# Tuning a minibinder against an ATP-cone domain

The target is an ATP-cone domain-containing protein from a Candidatus Saccharibacteria bacterium, and the sequence here may cover just one domain. The binding site is mostly helical, with a few loops at its edges.

Target sequence: MNEPHVLKRKTGQPEKFDALKLHSSIVAACLAVRAHDGEAHITAERVCRHVLDWLTTKSEVTSADIRRIAATHLSNYHSEAGYMYEHHSLMV

Starting binder, 63 residues: SSIRYRFLAALLEINKRFLEAKERKYEEMGERGELEDPEEAERFLEVMREMYEELKEEVEEAR

Co-folded model of the target and the binder:
Amino acid sequence: MNEPHVLKRKTGQPEKFDALKLHSSIVAACLAVRAHDGEAHITAERVCRHVLDWLTTKSEVTSADIRRIAATHLSNYHSEAGYMYEHHSLMV
Amino acid sequence: SSIRYRFLAALLEINKRFLEAKERKYEEMGERGELEDPEEAERFLEVMREMYEELKEEVEEAR
């Protein structure tokens, strides 16, 4: 299997990585700090590419690991969006 | 077959949906006389189309 095992934080059960969900959550964080939709889309794609690069180096990760890496990269582009993204994951 | 291929293919679909939505939105705005800068809108669409084509090539390379 050429795919890292992604595990749910709460149960440890395996799950598939969902790039659409990741991209959508980053877009939502950008819109929450008033980025325009084009900027939000482009930023989300860039962050997703960083997450992908990181994922290819791993054999096993949790969804929390993925969100942490995404938050780090998003903060490099938009510190406020990164903060919003990180705190939304804590609230869910 | 790899996570890279599947991930990039998902991004390609996301880009396609976004581009189609923006094209429709700008068309609707133009019909209502609400599009203040049609040249800027077209330039944005051209950038998005280029991004889409570059991603399409990456997906093919990742197969």
């Amino acid at each position: 299997m050429n795919e890292p095992h992604v595990l749910k934080r709460k149960t440890g059960q395996p799950e598939k990585f969902d790039a659409l969900k990741l991209h959508s959550s980053i877009v939502a964080a950008c819109l929450a700090v008033r980025a325009h939709d084009g900027e939000a889309h482009i930023t989300a794609e860039r962050v997703c590419r960083h997450v992908l690069d990181w994922l290819t180096t791993k054999s096993e990760v949790t969804s929390a690991d993925i969100r942490r890496i995404a938050a780090t990269h998003l903060s490099n582009y938009h510190s406020e969006a990164g903060y919003m993204y990180e705190h939304h994951s804590l609230m869910v | 077959s790899s996570i890279r291929y599947r991930f990039l293919a998902a991004l390609l679909e996301i880009n396609k949906r976004f581009l189609e939505a923006k094209e429709r939105k700008y068309e609707e705005m133009g019909e209502r006389g609400e599009l203040e800068d049609p040249e800027e809108a077209e330039r944005f669409l051209e950038v998005m189309r280029e991004m889409y084509e570059e991603l399409k090539e990456e997906v093919e390379e990742a197969r």

The binder's first helix lies along the target's F17, A19, L20, H23, C48 and L52, with charged partners such as E3 and D37 at either end. Its second helix meets the target's G38, I42, E45 and R49.

Every structure and every change in binding below is a computed prediction, not a measurement. Each round applies one or more replacements to the best design so far.

## Round 1: L11Y/I14T/M51Q

The binder with L11Y/I14T/M51Q is predicted to fall far short of the starting design. The original side chains all pack against the target: L11 on its C48, I14 on its L20 and H23, and M51 on its I42 and E45. Making them more polar may spoil that packing, but the variant has no reliable pose to inspect.

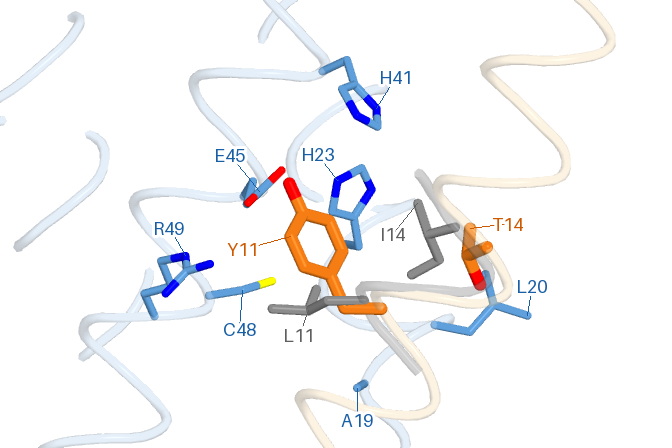
L11Y and I14T overlaid on the earlier pose near target L20, H23 and C48, with old side chains gray, new ones orange and target residues blue. Dashes in these pictures mark polar contacts in a single prediction; only those that persist from model to model count as bonds in the text.

## Round 2: I3Y/L8V/K22E/L55S

The affinity prediction for I3Y/L8V/K22E/L55S is a decline from the starting design. Binder I3 rests on target E3 and P4, binder L8 rests on target L52, and binder L55 only grazes the surface. K22E puts an acid where lysine forms a salt bridge with target D37. Repulsion is plausible, though the new pose is too uncertain to single out a cause.

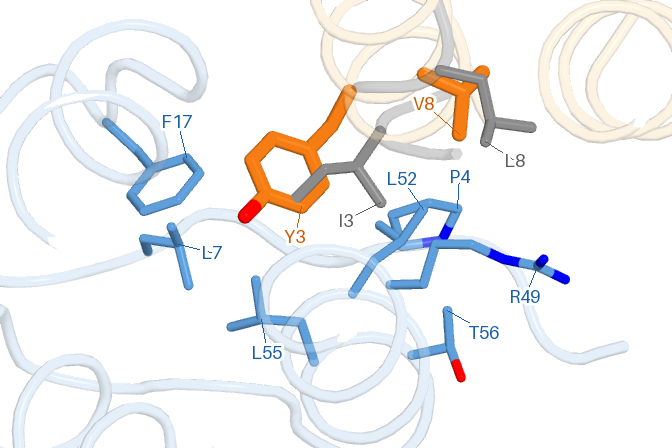
I3Y and L8V beside target P4, F17, R49 and L52.

## Round 3: I3V/I14N/R17K/F18R

Compared with the starting design, I3V/I14N/R17K/F18R shows a large loss of predicted affinity. Binder R17 has no lasting contact to lose. I14N and F18R, however, put polar groups where hydrophobic ones cover the target's L20, H23, D37 and H41. That may be costly, but no dependable pose emerges to confirm it.

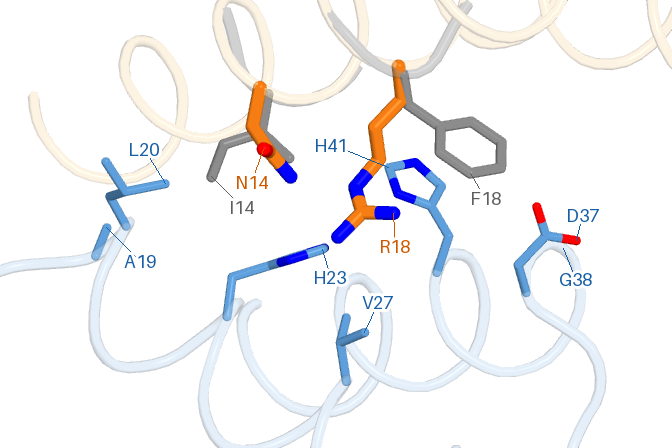
F18R and I14N overlaid on the earlier pose near target L20, H23, D37 and H41.

## Round 4: L11Y

The binder with L11Y alone is predicted to badly underperform the starting design. Leucine sits against target C48 in the middle of the interface, and with tyrosine the complex cannot be modelled convincingly. The ring and its hydroxyl probably don't fit. This replacement could by itself account for round 1.

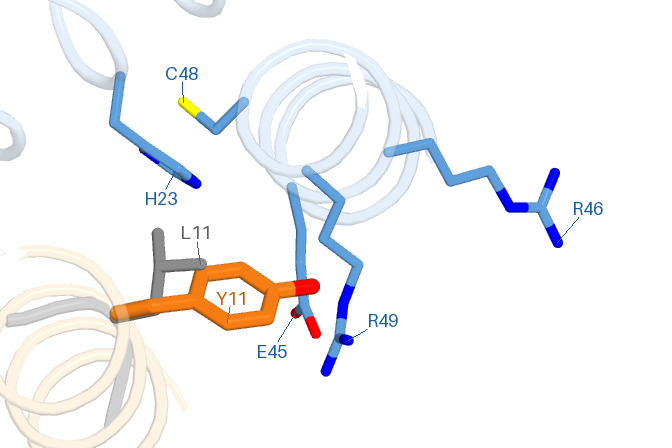
L11Y overlaid on the earlier pose near target E45, C48 and R49.

## Round 5: L11V

For L11V, the affinity prediction is a steep decline from the starting design. Again there is no trustworthy pose. Valine stays hydrophobic, but it is shorter, may not reach target C48, and suits a helix less well. Together with round 4, this suggests that binder position 11 needs something close to leucine's size and shape.

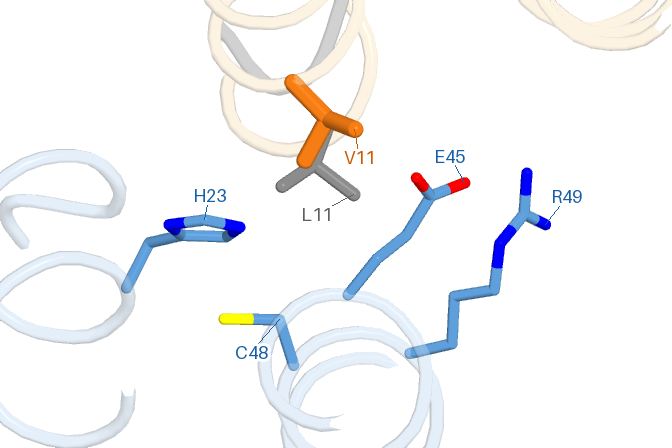
L11V overlaid on the earlier pose near target H23, E45 and C48.

## Round 6: F7V

Relative to the starting design, F7V shows a large gain in predicted affinity. Phenylalanine touches the target's F17, A19, C48 and L52, and valine keeps all but C48. Meanwhile, binder I3 reaches target L52 and L55, and binder R6 packs against target K16. The ring may have been propping the helix away from the surface, so that a smaller side chain lets its neighbors settle in. F7V is carried forward.

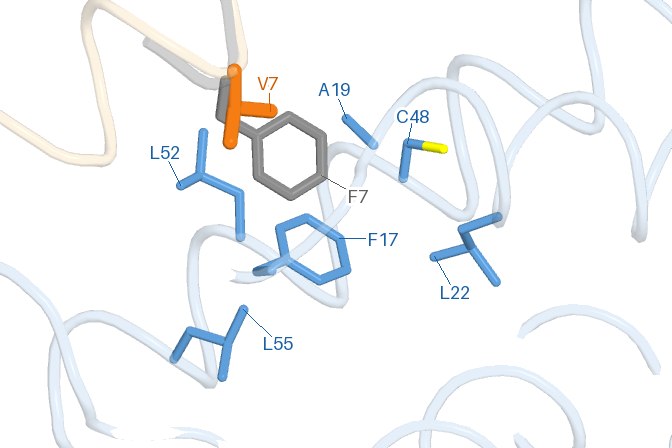
F7V among target F17, A19, C48 and L52.

## Round 7: L8F

The binder with L8F is predicted to underperform the best design so far. Phenylalanine keeps leucine's contact with target L52 and adds target R49. New packing appears elsewhere too, including binder R4 on target L52. These contacts don't explain the loss, a reminder that touching more of the target need not mean fitting it better.

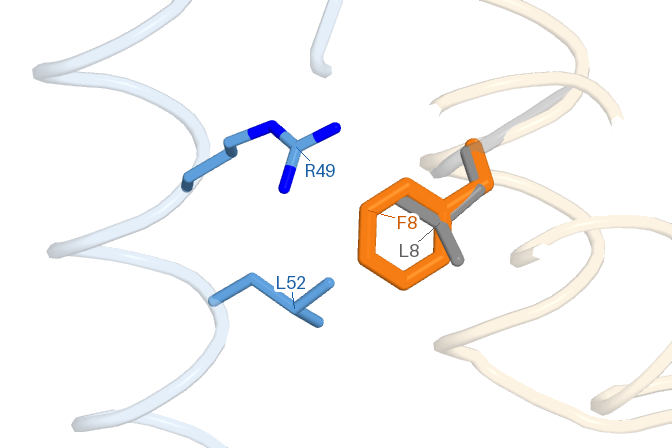
L8F beside target R49 and L52.

## Round 8: E58D

The computed affinity of E58D marks a decline from the best design so far. Aspartate preserves the salt bridge to target R49, but binder I3 loses target L55. Binder R4 gains a salt bridge to target D53 while also approaching the like-charged R49. The shorter acid may hold its partner only at the cost of a less favorable arrangement nearby.

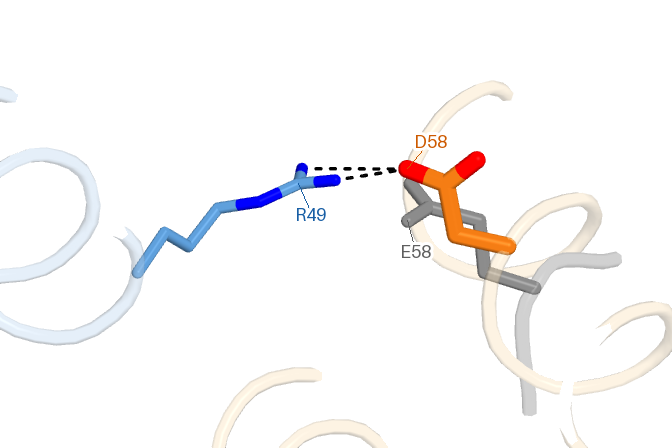
E58D next to target R49.

## Round 9: E53A

Against the best design so far, E53A shows essentially no change in predicted affinity. Neither glutamate nor alanine makes a steady contact with the target from this spot on the second helix, which likely explains the indifference. The replacement is not kept.

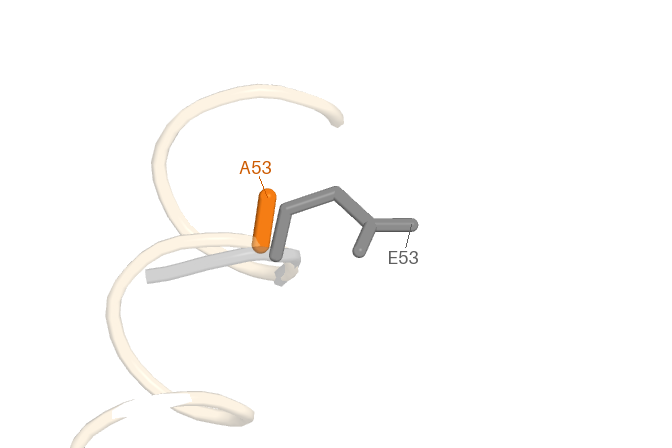
E53A, with no target residue close enough to draw.

## Round 10: I3M/R6N/E58Q

The binder with I3M/R6N/E58Q is expected to bind less well than the best design so far. At binder position 3, methionine keeps target E3 and P4 but gives up N2 and the hydrophobic F17, L52 and L55. Binder N6 loses arginine's contacts, including a salt bridge to target E3 and a hydrogen bond to the target's F17 backbone. Binder Q58 offers target R49 only a hydrogen bond, although binder E54 picks up a salt bridge to it. Any of these losses could contribute.

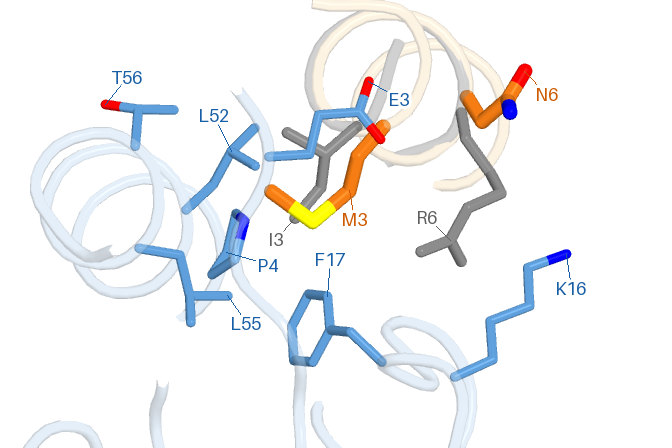
I3M and R6N near target E3, P4, K16, F17 and L52.

## Round 11: I3L/V7F/N15R/K25E

The affinity prediction for I3L/V7F/N15R/K25E is a sharp drop from the best design so far. V7F restores the bulky ring, undoing round 6, and N15R replaces an asparagine that hydrogen-bonds to target E45. Binder I3 is well packed beforehand, while binder K25 has no steady partner. The ring is a natural suspect, but without a credible pose the effects can't be separated.

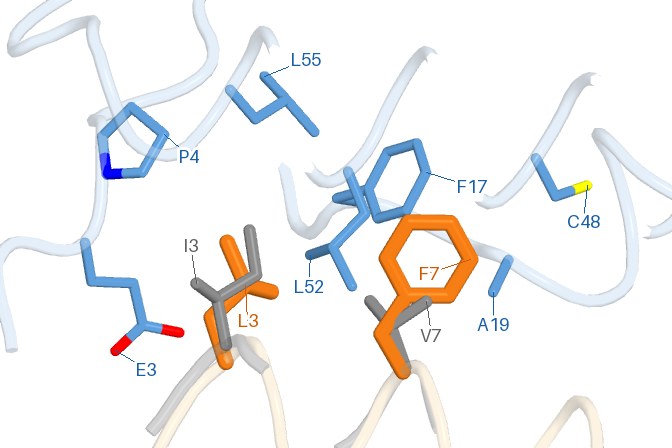
I3L and V7F near target E3, F17, A19 and L52.

## Round 12: L8M/L11P/I14L/E58K

In comparison with the best design so far, L8M/L11P/I14L/E58K shows a large loss of predicted affinity. The modelled pose is unreliable, but chemistry suggests likely problems. Proline disrupts helical hydrogen bonding right where the binder meets target C48, and E58K turns target R49's partner into a like charge. The milder replacements, facing target L52, L20 and H23, can't be judged in this company.

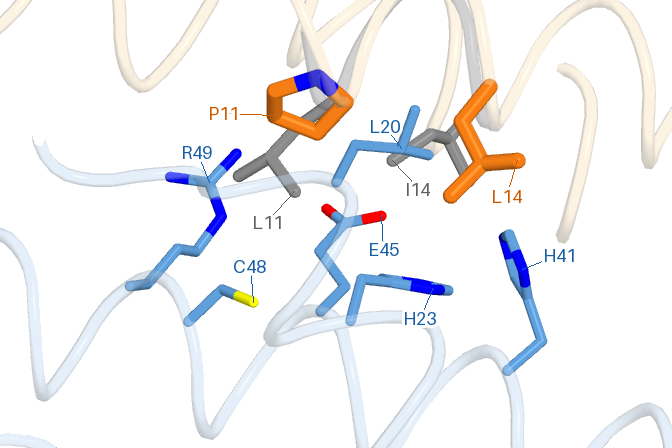
I14L and L11P overlaid on the earlier pose near target L20, H23 and C48.

## Round 13: I3L/E40R/F44V/V47T

The binder with I3L/E40R/F44V/V47T is predicted to outbind the best design so far. Binder L3 holds on to target E3, P4, F17 and L52, though not N2 or L55.

The second helix engages more of the target. Where binder E40 had no steady partner, arginine packs on target H36 and forms a salt bridge with target E39. Binder V44 keeps target G38 and adds I42, which binder T47 now touches too. Elsewhere, binder Y26 hydrogen-bonds to target D37 as binder F18 lets go of it. Complementary charge and a snugger fit may both help, but no replacement is tested alone. All four are carried forward.

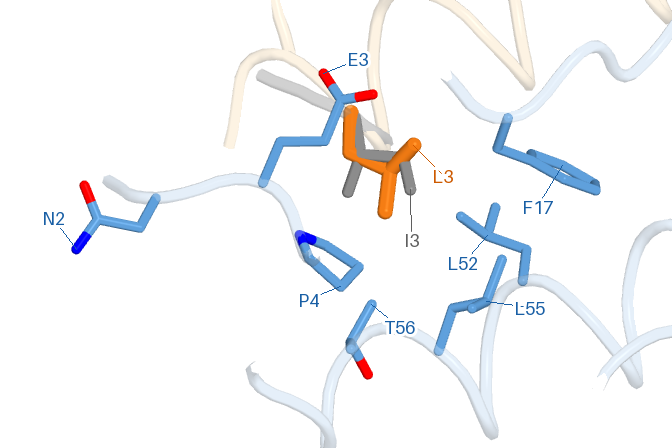
I3L beside target E3, P4, F17 and L52.

## Round 14: R6K/L8V/Y26S/L55K

For R6K/L8V/Y26S/L55K, computed affinity declines steeply from the best design so far. No convincing pose is found, so the reasons are guesses. Lysine lacks the branched head of binder R6, which engages target E3 and the F17 backbone. Binder V8 and S26 may be too short for target L52 and D37, respectively, and L55K changes a side chain that packs on target E45.

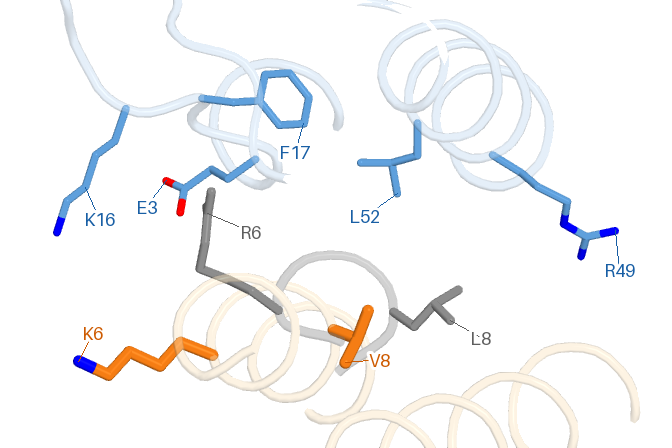
R6K and L8V near target E3, K16, F17 and L52.

## Round 15: S1L/E54K/L55F

Next to the best design so far, S1L/E54K/L55F shows a loss of predicted affinity. Binder L1 and K54 find no steady partners, while binder F55 keeps target E45 and adds R49. Farther away, binder F18 regains target D37, but Y26 loses its hydrogen bond to it, and binder L3 and R6 both lose target F17. A local gain may be coming at the expense of the wider fit.

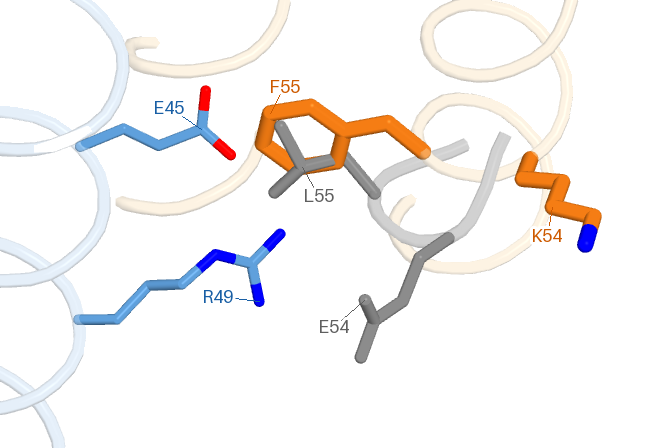
L55F and E54K beside target E45 and R49.

## Round 16: A10T/K25E/M48L

The binder with A10T/K25E/M48L is predicted to outperform the best design so far. Alanine at binder position 10 only brushes target A19, whereas threonine packs on both A19 and L20, perhaps filling a small gap. Binder L48 keeps methionine's contact with target I42. Binder Y26 and V44 now touch target H36, though V44 leaves I42.

Binder E25 sits near the like-charged target D37, which looks unhelpful, so the set may gain in spite of it. The three are carried forward together.

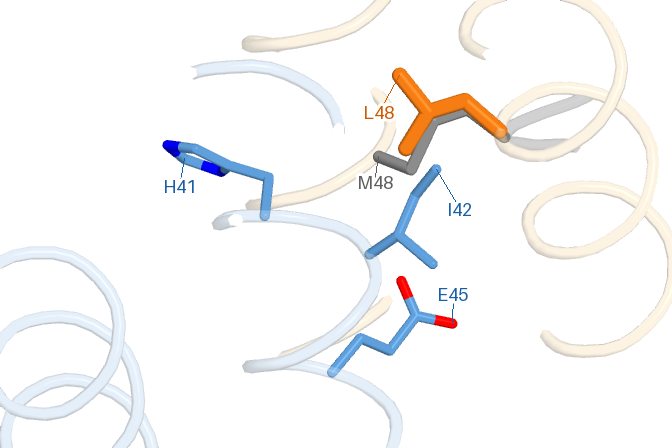
M48L beside target H41, I42 and E45.

## Round 17: R6F/L11H/I14L/L55A

The affinity prediction for R6F/L11H/I14L/L55A is a large decline from the best design so far. The binder shifts on the target. Its F6 touches target E3 but cannot form a salt bridge, and its H11 meets target R49 instead of C48. Binder L14 trades target H23 for A19, and binder A55 loses target E45. Binder L3 and V7 also come off target F17. Losing several anchors at once plausibly displaces the helix.

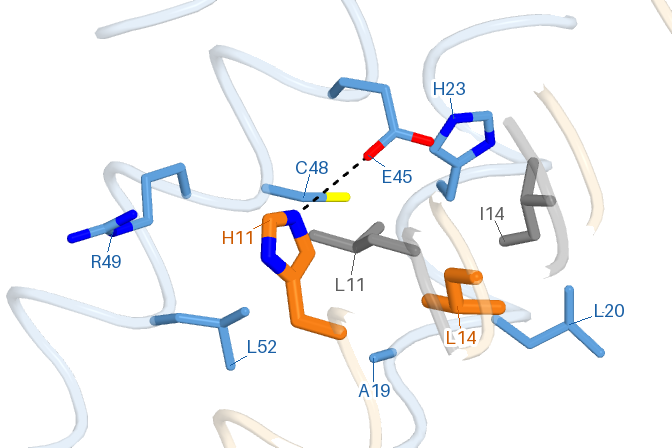
I14L and L11H near target A19, L20, H23, C48 and R49.

## What this target wants

The best design overall comes from round 16. It carries I3L/F7V/A10T/K25E/E40R/F44V/V47T/M48L, has a confidently modelled interface, and is predicted to bind far better than the start.

Final binder: SSLRYRVLATLLEINKRFLEAKEREYEEMGERGELEDPERAERVLETLREMYEELKEEVEEAR

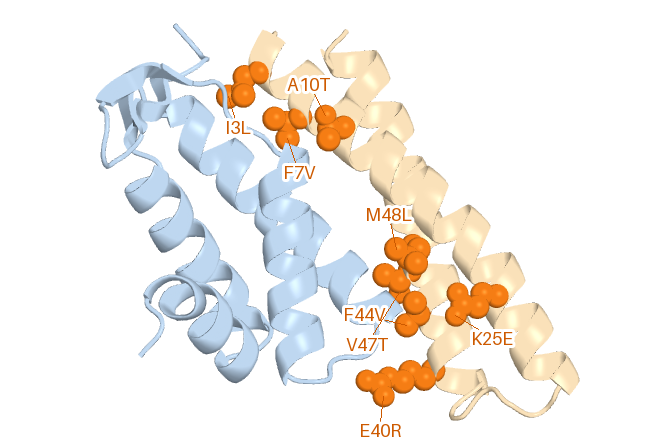
The final complex, with the target pale blue, the binder pale orange and the side chains that differ from the start as orange spheres.

The predictions favor a closely fitted, mostly aliphatic stripe along the binder's first helix. The clearest evidence is for valine over phenylalanine at position 7, facing target F17, A19 and L52, and for leucine at 11, facing target C48. Leucine also beats phenylalanine at 8. Binder L3, T10, I14 and F18 complete the stripe, though they are varied only in combinations.

On the second helix, the favored design places modest side chains, V44, T47, L48 and M51, over the target's stretch from H36 to E45, with binder L55 also on E45. Around the rim, it pairs binder R6 with target E3, K22 and Y26 with target D37, R40 with target E39, and N15 with target E45. At binder position 58, glutamate is preferred to aspartate opposite target R49.

The predictions argue against aromatic rings at binder positions 7, 8 and 11, and against shortening 11 to valine. More tentatively, they discourage proline or strongly polar groups in the hydrophobic stripe, and removing or reversing the rim's paired charges.